# Substitutions in a nanobody designed against a C-type cytochrome

Our target is a C-type cytochrome from a Carboxylicivirga species.

Target sequence, possibly a single domain of the protein: MLMLSIVLMSFTQEKKPWDIPAKYKAMTNPQSADDADMIKIGKMNYSRHCKSCHGNIGQGNGPKARSIDADLGDFTTAEFQAQKDGVIYYQSFIGRDEMPNFEKKIPDDEDRWAIVTYMRTLKK

Starting nanobody, numbered sequentially along the chain: DVQLVESGGGLVQPGGSLRLSCAASESISGINYLAWYRQGPGEQRELVAVISKSGNPLYADSVKGRFTISRDNAKNMVYLLMSNLRPEDTAVYYCNRVRGGPWGQGTQVTVSS

Backbone model:
């Protein structure tokens, strides 16, 4: 039983599960979901940094998507939109593997949160 | 509220260039998003370019690659360098902070042959 737990842990360590520090899981977006100005700022930042891989509306179908050997996800789904703000923040800006860290390219936290605010508008 | 006064508009031929200036009445160093907007005839005012206090510029798709926003916090100035101008760029251009503030008079840009 205990040996199986260790072996299963090795087999279940696929690249899909995220290891997100508790401080990020606890974060909430300080911007209102209907802040039209932040939605515009977020869309402009998304177009600059995210659209080439994730596509015009976040479906993972951008022009660079074919060269990415990873699941880009679909921001329009209920499953994606059910994630907490801090989870989306970490995945978007801290990243892992083929989703690179964007902290240097987007150094202003207000810009990062504006992207999250915009991504919330992509739900179906 | 900070008062922002636009200048530098004019009549220019297609393909030409123009530099807009925005003079602030107070220090802008603490204001995060400063922006240029424009309003064409019979249209709503639209966001054209934004610059953060860290100097990160953002552009509407319609002007990307042709317009350059910059800010000089020491001089309390915001600029919009417009190049390769097109007739659809004809508008009154306004400078403001993104999070509200009084609108100035604007400066007219007319792109016409």
């Amino acid at each position: 039983m205990l040996m199986l737990s260790i072996v299963l842990m090795s087999f279940t360590q696929e690249k899909k599960p995220w290891d997100i520090p508790a401080k990020y899981k606890a974060m909430t977006n300080p911007q209102s979901a209907d802040d039209a100005d932040m939605i515009k700022i977020g869309k402009m930042n998304y177009s600059r940094h995210c659209k080439s891989c994730h596509g015009n509306i976040g479906q993972g179908n951008g022009p660079k998507a074919r060269s990415i050997d990873a699941d880009l996800g679909d921001f329009t789904t209920a499953e994606f939109q059910a994630q907490k703000d801090g989870v989306i923040y970490y995945q978007s800006f801290i990243g892992r593997d083929e989703m690179p860290n964007f902290e240097k390219k987007i150094p202003d936290d207000e810009d990062r949160w504006a992207i999250v605010t915009y991504m919330r508008t992509l739900k179906k | 509220d900070v008062q922002l006064v636009e200048s530098g508009g004019g009549l220019v031929q297609p393909g030409g260039s123009l530099r807009l200036s925005c003079a602030a009445s107070e220090s802008i160093s603490g204001i995060n998003y400063l922006a240029w907007y424009r309003q064409g005839p019979g249209e709503q005012r639209e966001l054209v370019a934004v610059i953060s206090k860290s100097g990160n510029p953002l552009y509407a798709d319609s002007v990307k690659g042709r317009f350059t926003i910059s800010r000089d916090n020491a001089k309390n100035m915001v600029y919009l360098l417009m190049s390769n101008l097109r007739p659809e760029d004809t508008a009154v251009y306004y400078c403001n902070r993104v999070r509200g503030g009084p609108w100035g008079q604007g400066t007219q840009v007319t792109v016409s042959s």

All the structures and changes in binding that follow come from prediction, not experiment.

## Trial 1: V50D

We begin with V50D in the nanobody's CDR2, and it is predicted to be very harmful. The valine rests against I41 and M44, hydrophobic residues on a target helix. With aspartate, the model finds no reliable way to dock the nanobody. Burying a charge against that greasy surface is probably too costly.

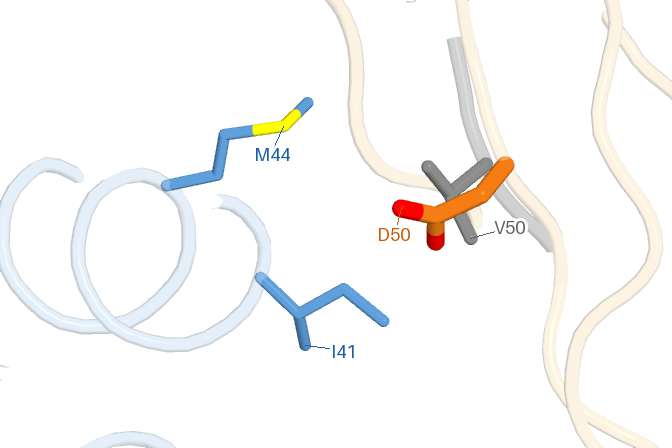
V50D beside the target's I41 and M44, with the old side chain in gray, the new one in orange and target residues in blue. The close-ups each come from a single predicted structure, whose polar contacts are dashed; the text counts only contacts that most of the models share.

## Trial 2: N56Y, L58T, R99Y

Next come N56Y and L58T in CDR2 with R99Y in CDR3, and together they rank far worse. In the baseline, our best design so far, N56 hydrogen-bonds to the target's R48 and D111. L58 lies against target M44 and N45, while R99 forms a salt bridge with target D35 and touches M38. The variant has no dependable pose, and we cannot say which substitution is responsible.

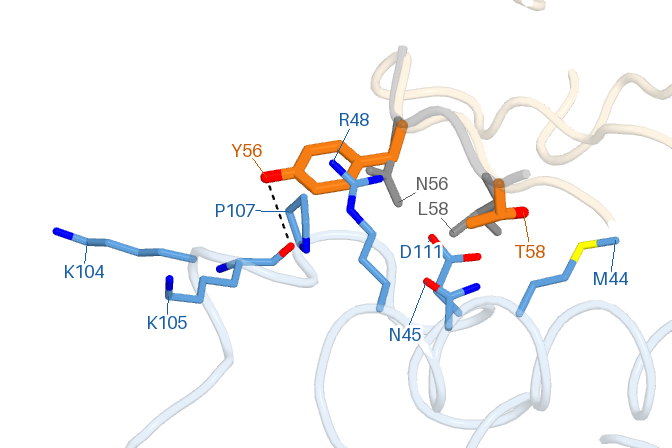
N56Y and L58T, with target residues including M44, N45, R48 and D111.

## Trial 3: V50E

V50E is predicted to be strongly harmful. Again valine's contact with target I41 and M44 gives way to an uncertain complex. Glutamate reaches farther than aspartate but fares no better, which suggests that the trouble is the negative charge they share.

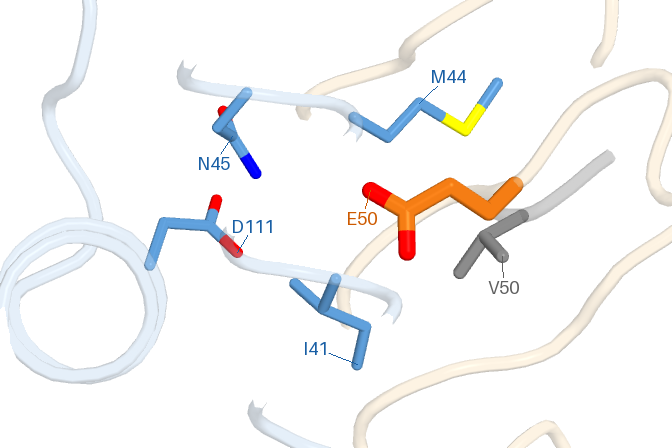
V50E amid the target's I41, M44, N45 and D111.

## Trial 4: N56G

N56G ranks better and becomes the baseline. The asparagine's hydrogen bonds to target R48 and D111 disappear, and glycine makes no consistent contact in their place. So the contacts do not explain the gain. Glycine may let CDR2 bend more comfortably, but that is a guess.

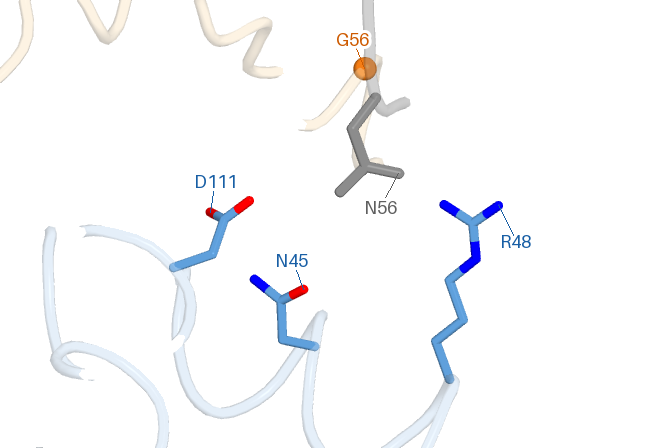
N56G near the target's N45, R48 and D111.

## Trial 5: G55R, L58Y, Y59R

The CDR2 combination G55R, L58Y and Y59R ranks far worse. G55 only grazes the target, whereas arginine reaches its K105 and P107 and hydrogen-bonds to H49 and the K105 backbone. Y58 keeps leucine's contacts, adds target R48 and hydrogen-bonds to N45. Position 59 stays peripheral.

Why might a richer interface lose? R55 brings its positive charge close to target R48, and the nanobody's framework L47 loses contact with target M44. Either could outweigh the additions.

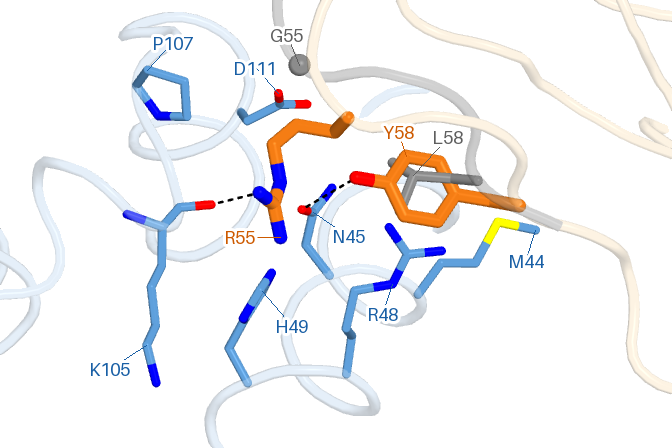
L58Y and G55R, with target residues including N45, R48, H49 and K105.

## Trial 6: V50L, S52R, R99F

Combining V50L, S52R and R99F is predicted to be very harmful. Leucine keeps valine's contact with target I41. In CDR2, S52 hardly reaches target D108 and D111, while arginine presses against both, forming a salt bridge with D111 and a hydrogen bond to N45.

F99 touches target Q31 and M38 but gives up the baseline's salt bridges to D35 and E110. The nanobody's Y33 also loses target M38. Three larger or reshaped side chains may simply fit less well.

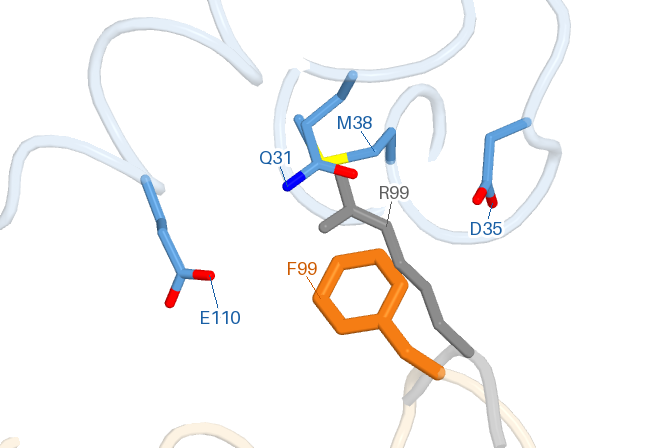
R99F with the target's Q31, D35, M38 and E110.

## Trial 7: N32R, L58N, R99G

N32R in CDR1, together with L58N and R99G, is predicted to be harmless, ranking about level with the baseline, which we keep. Position 32 trades hydrogen bonds to target D108 and E110 for a salt bridge with E110. N58 still touches target M44 and now hydrogen-bonds to N45. Glycine removes R99's salt bridges, while the nanobody's S54 gains hydrogen bonds to target D108. Gains and losses may cancel, or these contacts may matter little.

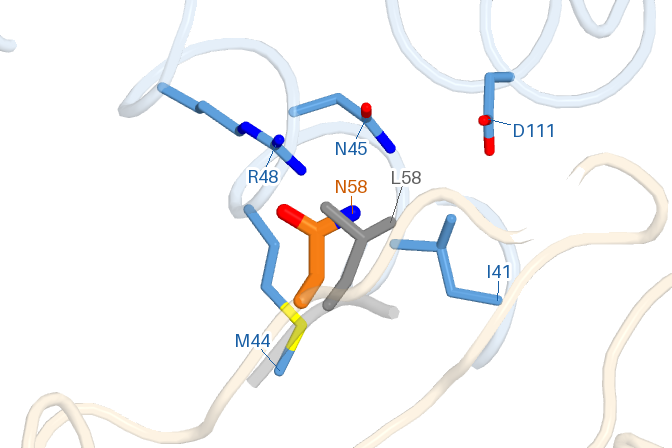
L58N with target residues including M44, N45 and R48.

## Trial 8: Y33S, S54G, G56K

With Y33S, S54G and G56K, the design ranks far worse. Y33, in CDR1, nestles among target M38, I41, E110 and D111, hydrogen-bonding to the D111 side chain and the backbone of both acidic residues. Serine keeps a hydroxyl but has neither the ring nor the reach, and no credible complex emerges. Positions 54 and 56 contribute little direct contact in the baseline, so losing tyrosine is the likeliest cause, though it is not tested alone.

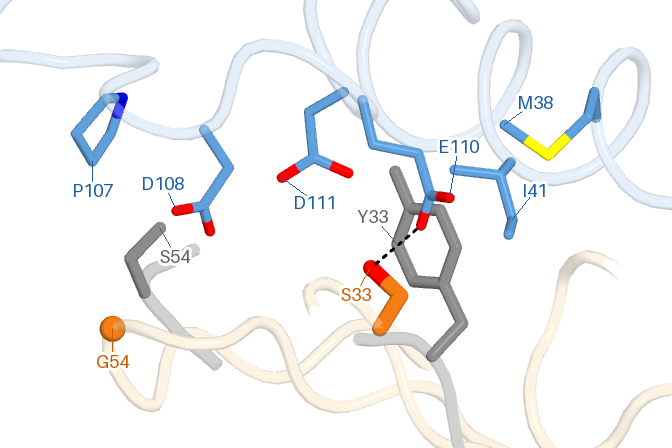
Y33S and S54G, with target residues including M38, I41, E110 and D111.

## Trial 9: S52N

On its own, S52N is predicted to be harmless. Asparagine turns serine's faint contact into a hydrogen bond with target D111, and the nanobody's V50 picks up target M44. The ranking hardly moves, so the baseline stays. A new hydrogen bond may only repay the cost of displacing water.

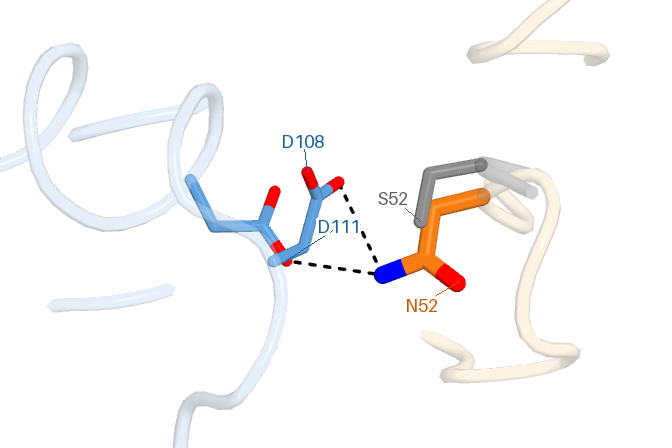
S52N beside the target's D108 and D111.

## Trial 10: Y33E, L58P, Y59F

Y33E, L58P and Y59F are together predicted to be severely harmful. The docking becomes unreliable, so we reason from the old contacts. Glutamate would replace the tyrosine ring with a negative charge beside target E110 and D111. Proline could distort CDR2 where leucine meets target M44 and N45. Both look more disruptive than removing a hydroxyl at peripheral position 59.

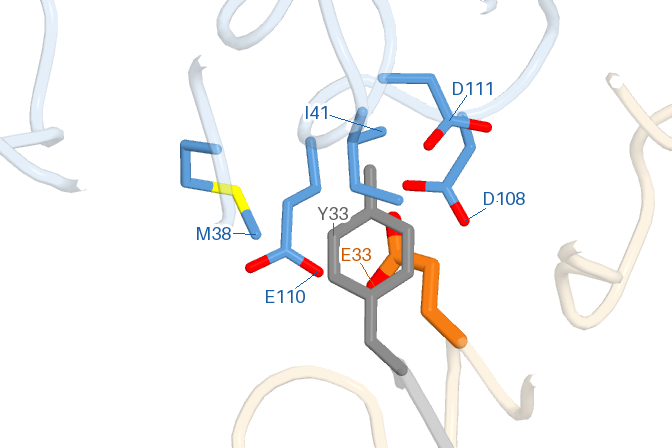
Y33E among the target's M38, I41, D108, E110 and D111.

## Trial 11: S52G, V98F, R99S

S52G with the CDR3 pair V98F and R99S ranks worse. Position 52 remains marginal. F98 keeps valine's contacts with target D37 and I41 and extends to K40, while S99 replaces arginine's salt bridges with a hydrogen bond to target D37. Target D108 loses its bond to the nanobody's N32 and gains bonds to S54. These exchanges reveal no clear culprit.

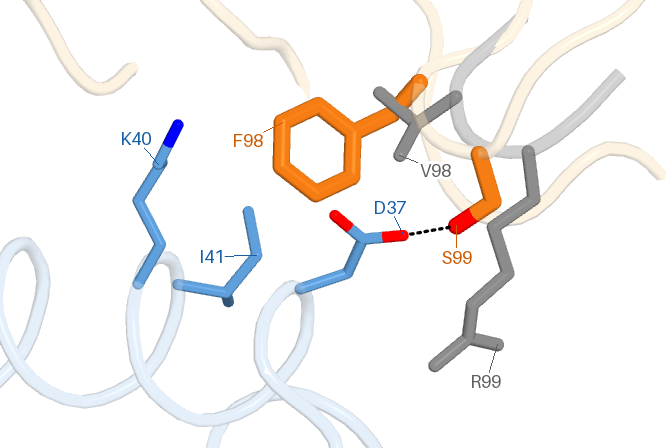
V98F and R99S near target D37, K40 and I41, with the old binder laid onto the new pose.

## Trial 12: Y33A, G55Y, P57N

Y33A, G55Y and P57N rank far worse as a set. Alanine cannot fill tyrosine's place between target I41 and D111, and the model cannot settle on a complex. G55 and P57 only brush the target, though replacing them could reshape CDR2. Still, every variant lacking Y33 has lost a reliable pose, which points to that residue as an anchor.

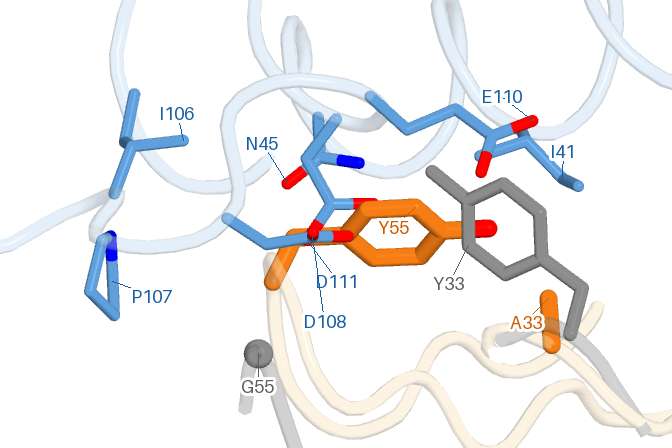
Y33A and G55Y near target I41, P107, E110 and D111, with the variant laid onto the earlier design's pose.

## Trial 13: N32K, L58I, R99S

N32K, L58I and R99S are jointly predicted to be harmful. K32 exchanges asparagine's hydrogen bonds for a salt bridge with target E110, and S99 keeps only a hydrogen bond to target D35. I58 holds target M44 but loses N45. Trial 7 changes these same positions without penalty and retains N45, so that contact may matter, although the comparison cannot isolate it.

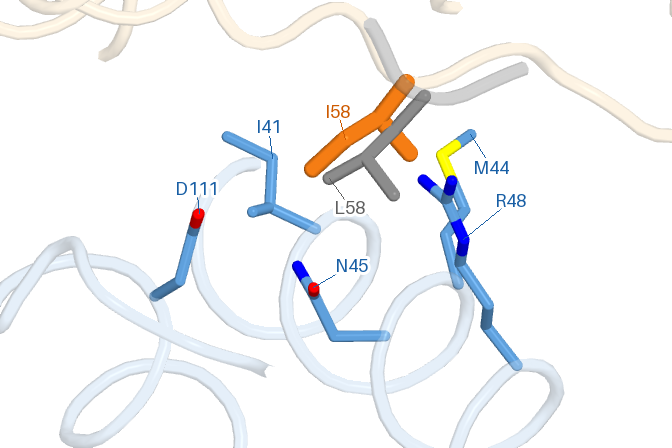
L58I with target residues including M44, N45 and R48.

## Trial 14: R99G

Taken alone, R99G is predicted to be harmless, and the baseline is unchanged. Arginine's salt bridges to target D35 and E110 vanish, along with its M38 contact, and glycine merely skims target D37. Those bridges appear dispensable, perhaps because water competes well for the charges.

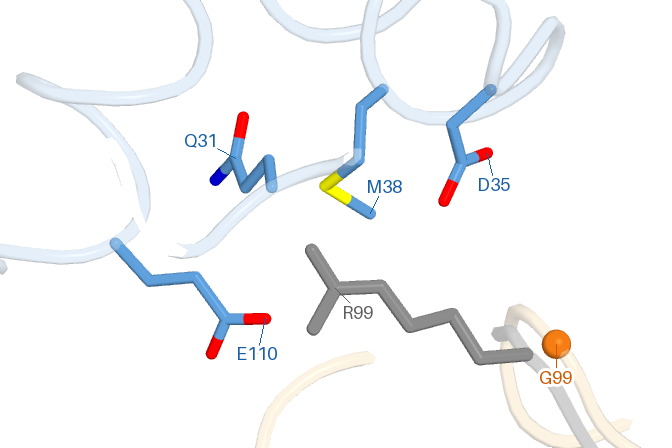
R99G with the target's Q31, D35, M38 and E110.

## Trial 15: S52N, S54Y, L58N

S52N, S54Y and L58N together are predicted to be helpful, and all three enter the baseline. N52 touches target D108 and hydrogen-bonds to D111. Where serine scarcely reaches, Y54 lies against the target's loop residues P107 and D108. N58 retains target M44 and hydrogen-bonds to N45 and R48.

Aromatic rings sit well against proline, and S52N alone is neutral, so Y54 is a plausible contributor. The evidence, however, belongs to the combination.

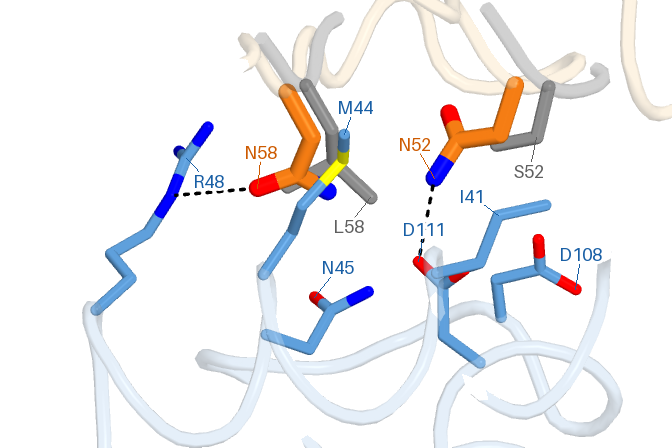
L58N and S52N, with target residues including M44, N45, R48, D108 and D111.

## Trial 16: G56N, Y59F, R99N

G56N, Y59F and R99N rank better, and we carry all three forward. The restored N56 only brushes target P107, without remaking its original hydrogen bonds. F59, like tyrosine, hardly reaches target M44. N99 replaces the salt bridges with a hydrogen bond to target D35.

Elsewhere, the nanobody's Y33 gains a hydrogen bond to the target's E110 backbone, its N52 bonds to target D108, and its framework Y37 meets target D37. The benefit may come from a better overall seating.

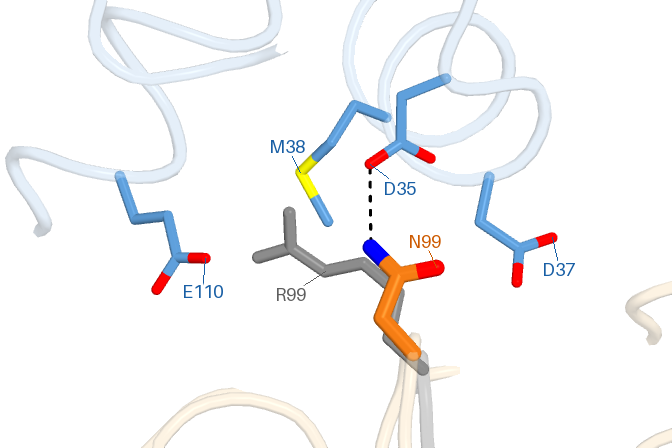
R99N with the target's D35, D37, M38 and E110.

## Trial 17: N52D, N58D, N99F

N52D, N58D and N99F are predicted to be very harmful in combination. D52 abandons target D108 and D111 for a salt bridge with R48, and D58 trades its bond to target R48 for a bridge with K40. F99 gives up target D35 to lie against M38, I41 and E110.

The whole nanobody shifts, and its Y33 loses target M38 and the E110 backbone. Repulsion between D52 and the target's acidic patch could help drive that movement.

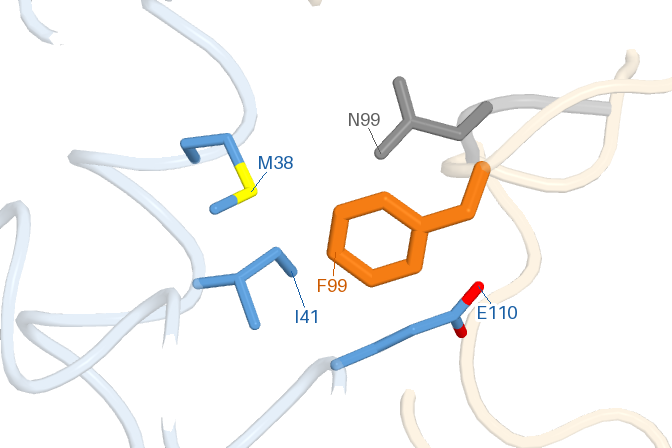
N99F near target M38, I41 and E110, with the old binder laid onto the new pose.

## Trial 18: N32F, N52R, Y54K

With N32F, N52R and Y54K, the ranking is far worse. F32 still touches target D108 and E110 but cannot hydrogen-bond to them. R52 gains a salt bridge with target D111 and a bond to N45, while losing D108. K54 has no lasting contact, forfeiting tyrosine's fit against the target loop and its bond to the P107 backbone. Opposite charge apparently does not make up for these losses.

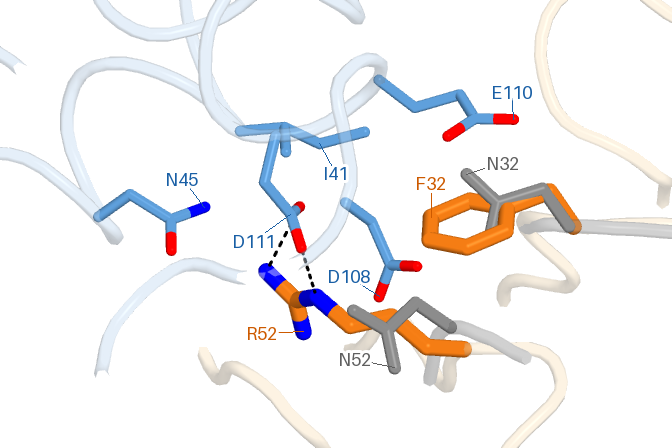
N52R and N32F with the target's I41, N45, D108, E110 and D111.

## Trial 19: N58L

The reversion N58L is predicted to be harmless, and we keep asparagine. Leucine gives up the hydrogen bond to target R48 but lies against M44 and N45. Either side chain seems to serve, so L58N probably does not account for the gain in trial 15 by itself.

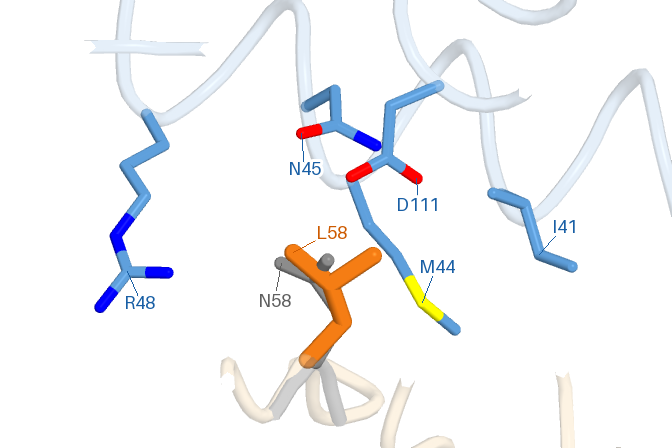
N58L with target residues including M44, N45 and R48.

## The resulting design

The best design overall comes from trial 16, carrying S52N, S54Y, L58N, Y59F and R99N, with position 56 back to asparagine. It ranks far better than the start, and its predicted interface is confident.

Final sequence: DVQLVESGGGLVQPGGSLRLSCAASESISGINYLAWYRQGPGEQRELVAVINKYGNPNFADSVKGRFTISRDNAKNMVYLLMSNLRPEDTAVYYCNRVNGGPWGQGTQVTVSS

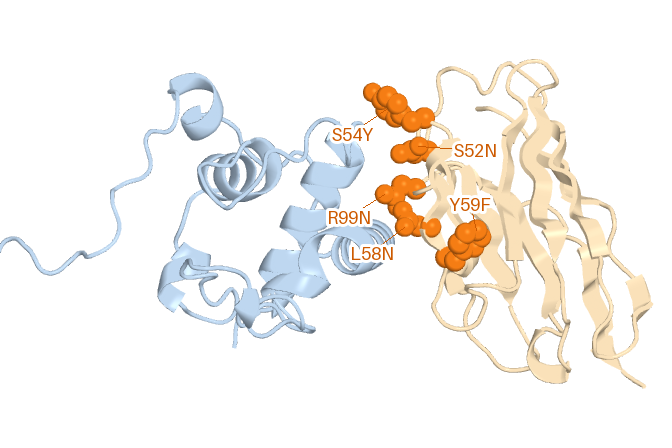
The whole final complex, with the target in pale blue, the binder in pale orange and side chains that differ from the start as orange spheres.

## What this target wants from a binder

The predictions favor hydrophobic cover for the target's M38, I41 and M44, supplied by the nanobody's Y33, L47, V50 and V98. Y33 looks central, pairing a ring with hydrogen bonds to target E110 and D111, although it is only ever replaced alongside other residues. The clearest warning is against an acidic residue at position 50.

Around the target's acidic D108, E110 and D111, the predictions favor neutral hydrogen-bonding side chains, N32 and N52, with the ring of Y54 against target P107. Position 58 accepts leucine or asparagine beside target M44. Position 99 needs no salt bridge: glycine is tolerated, and the best design uses asparagine.

Charge or bulk added merely to gain contacts is not favored. Arginine or aspartate at 52, arginine at 55 near target R48, and an aromatic residue at 99 appear only in combinations that rank far worse.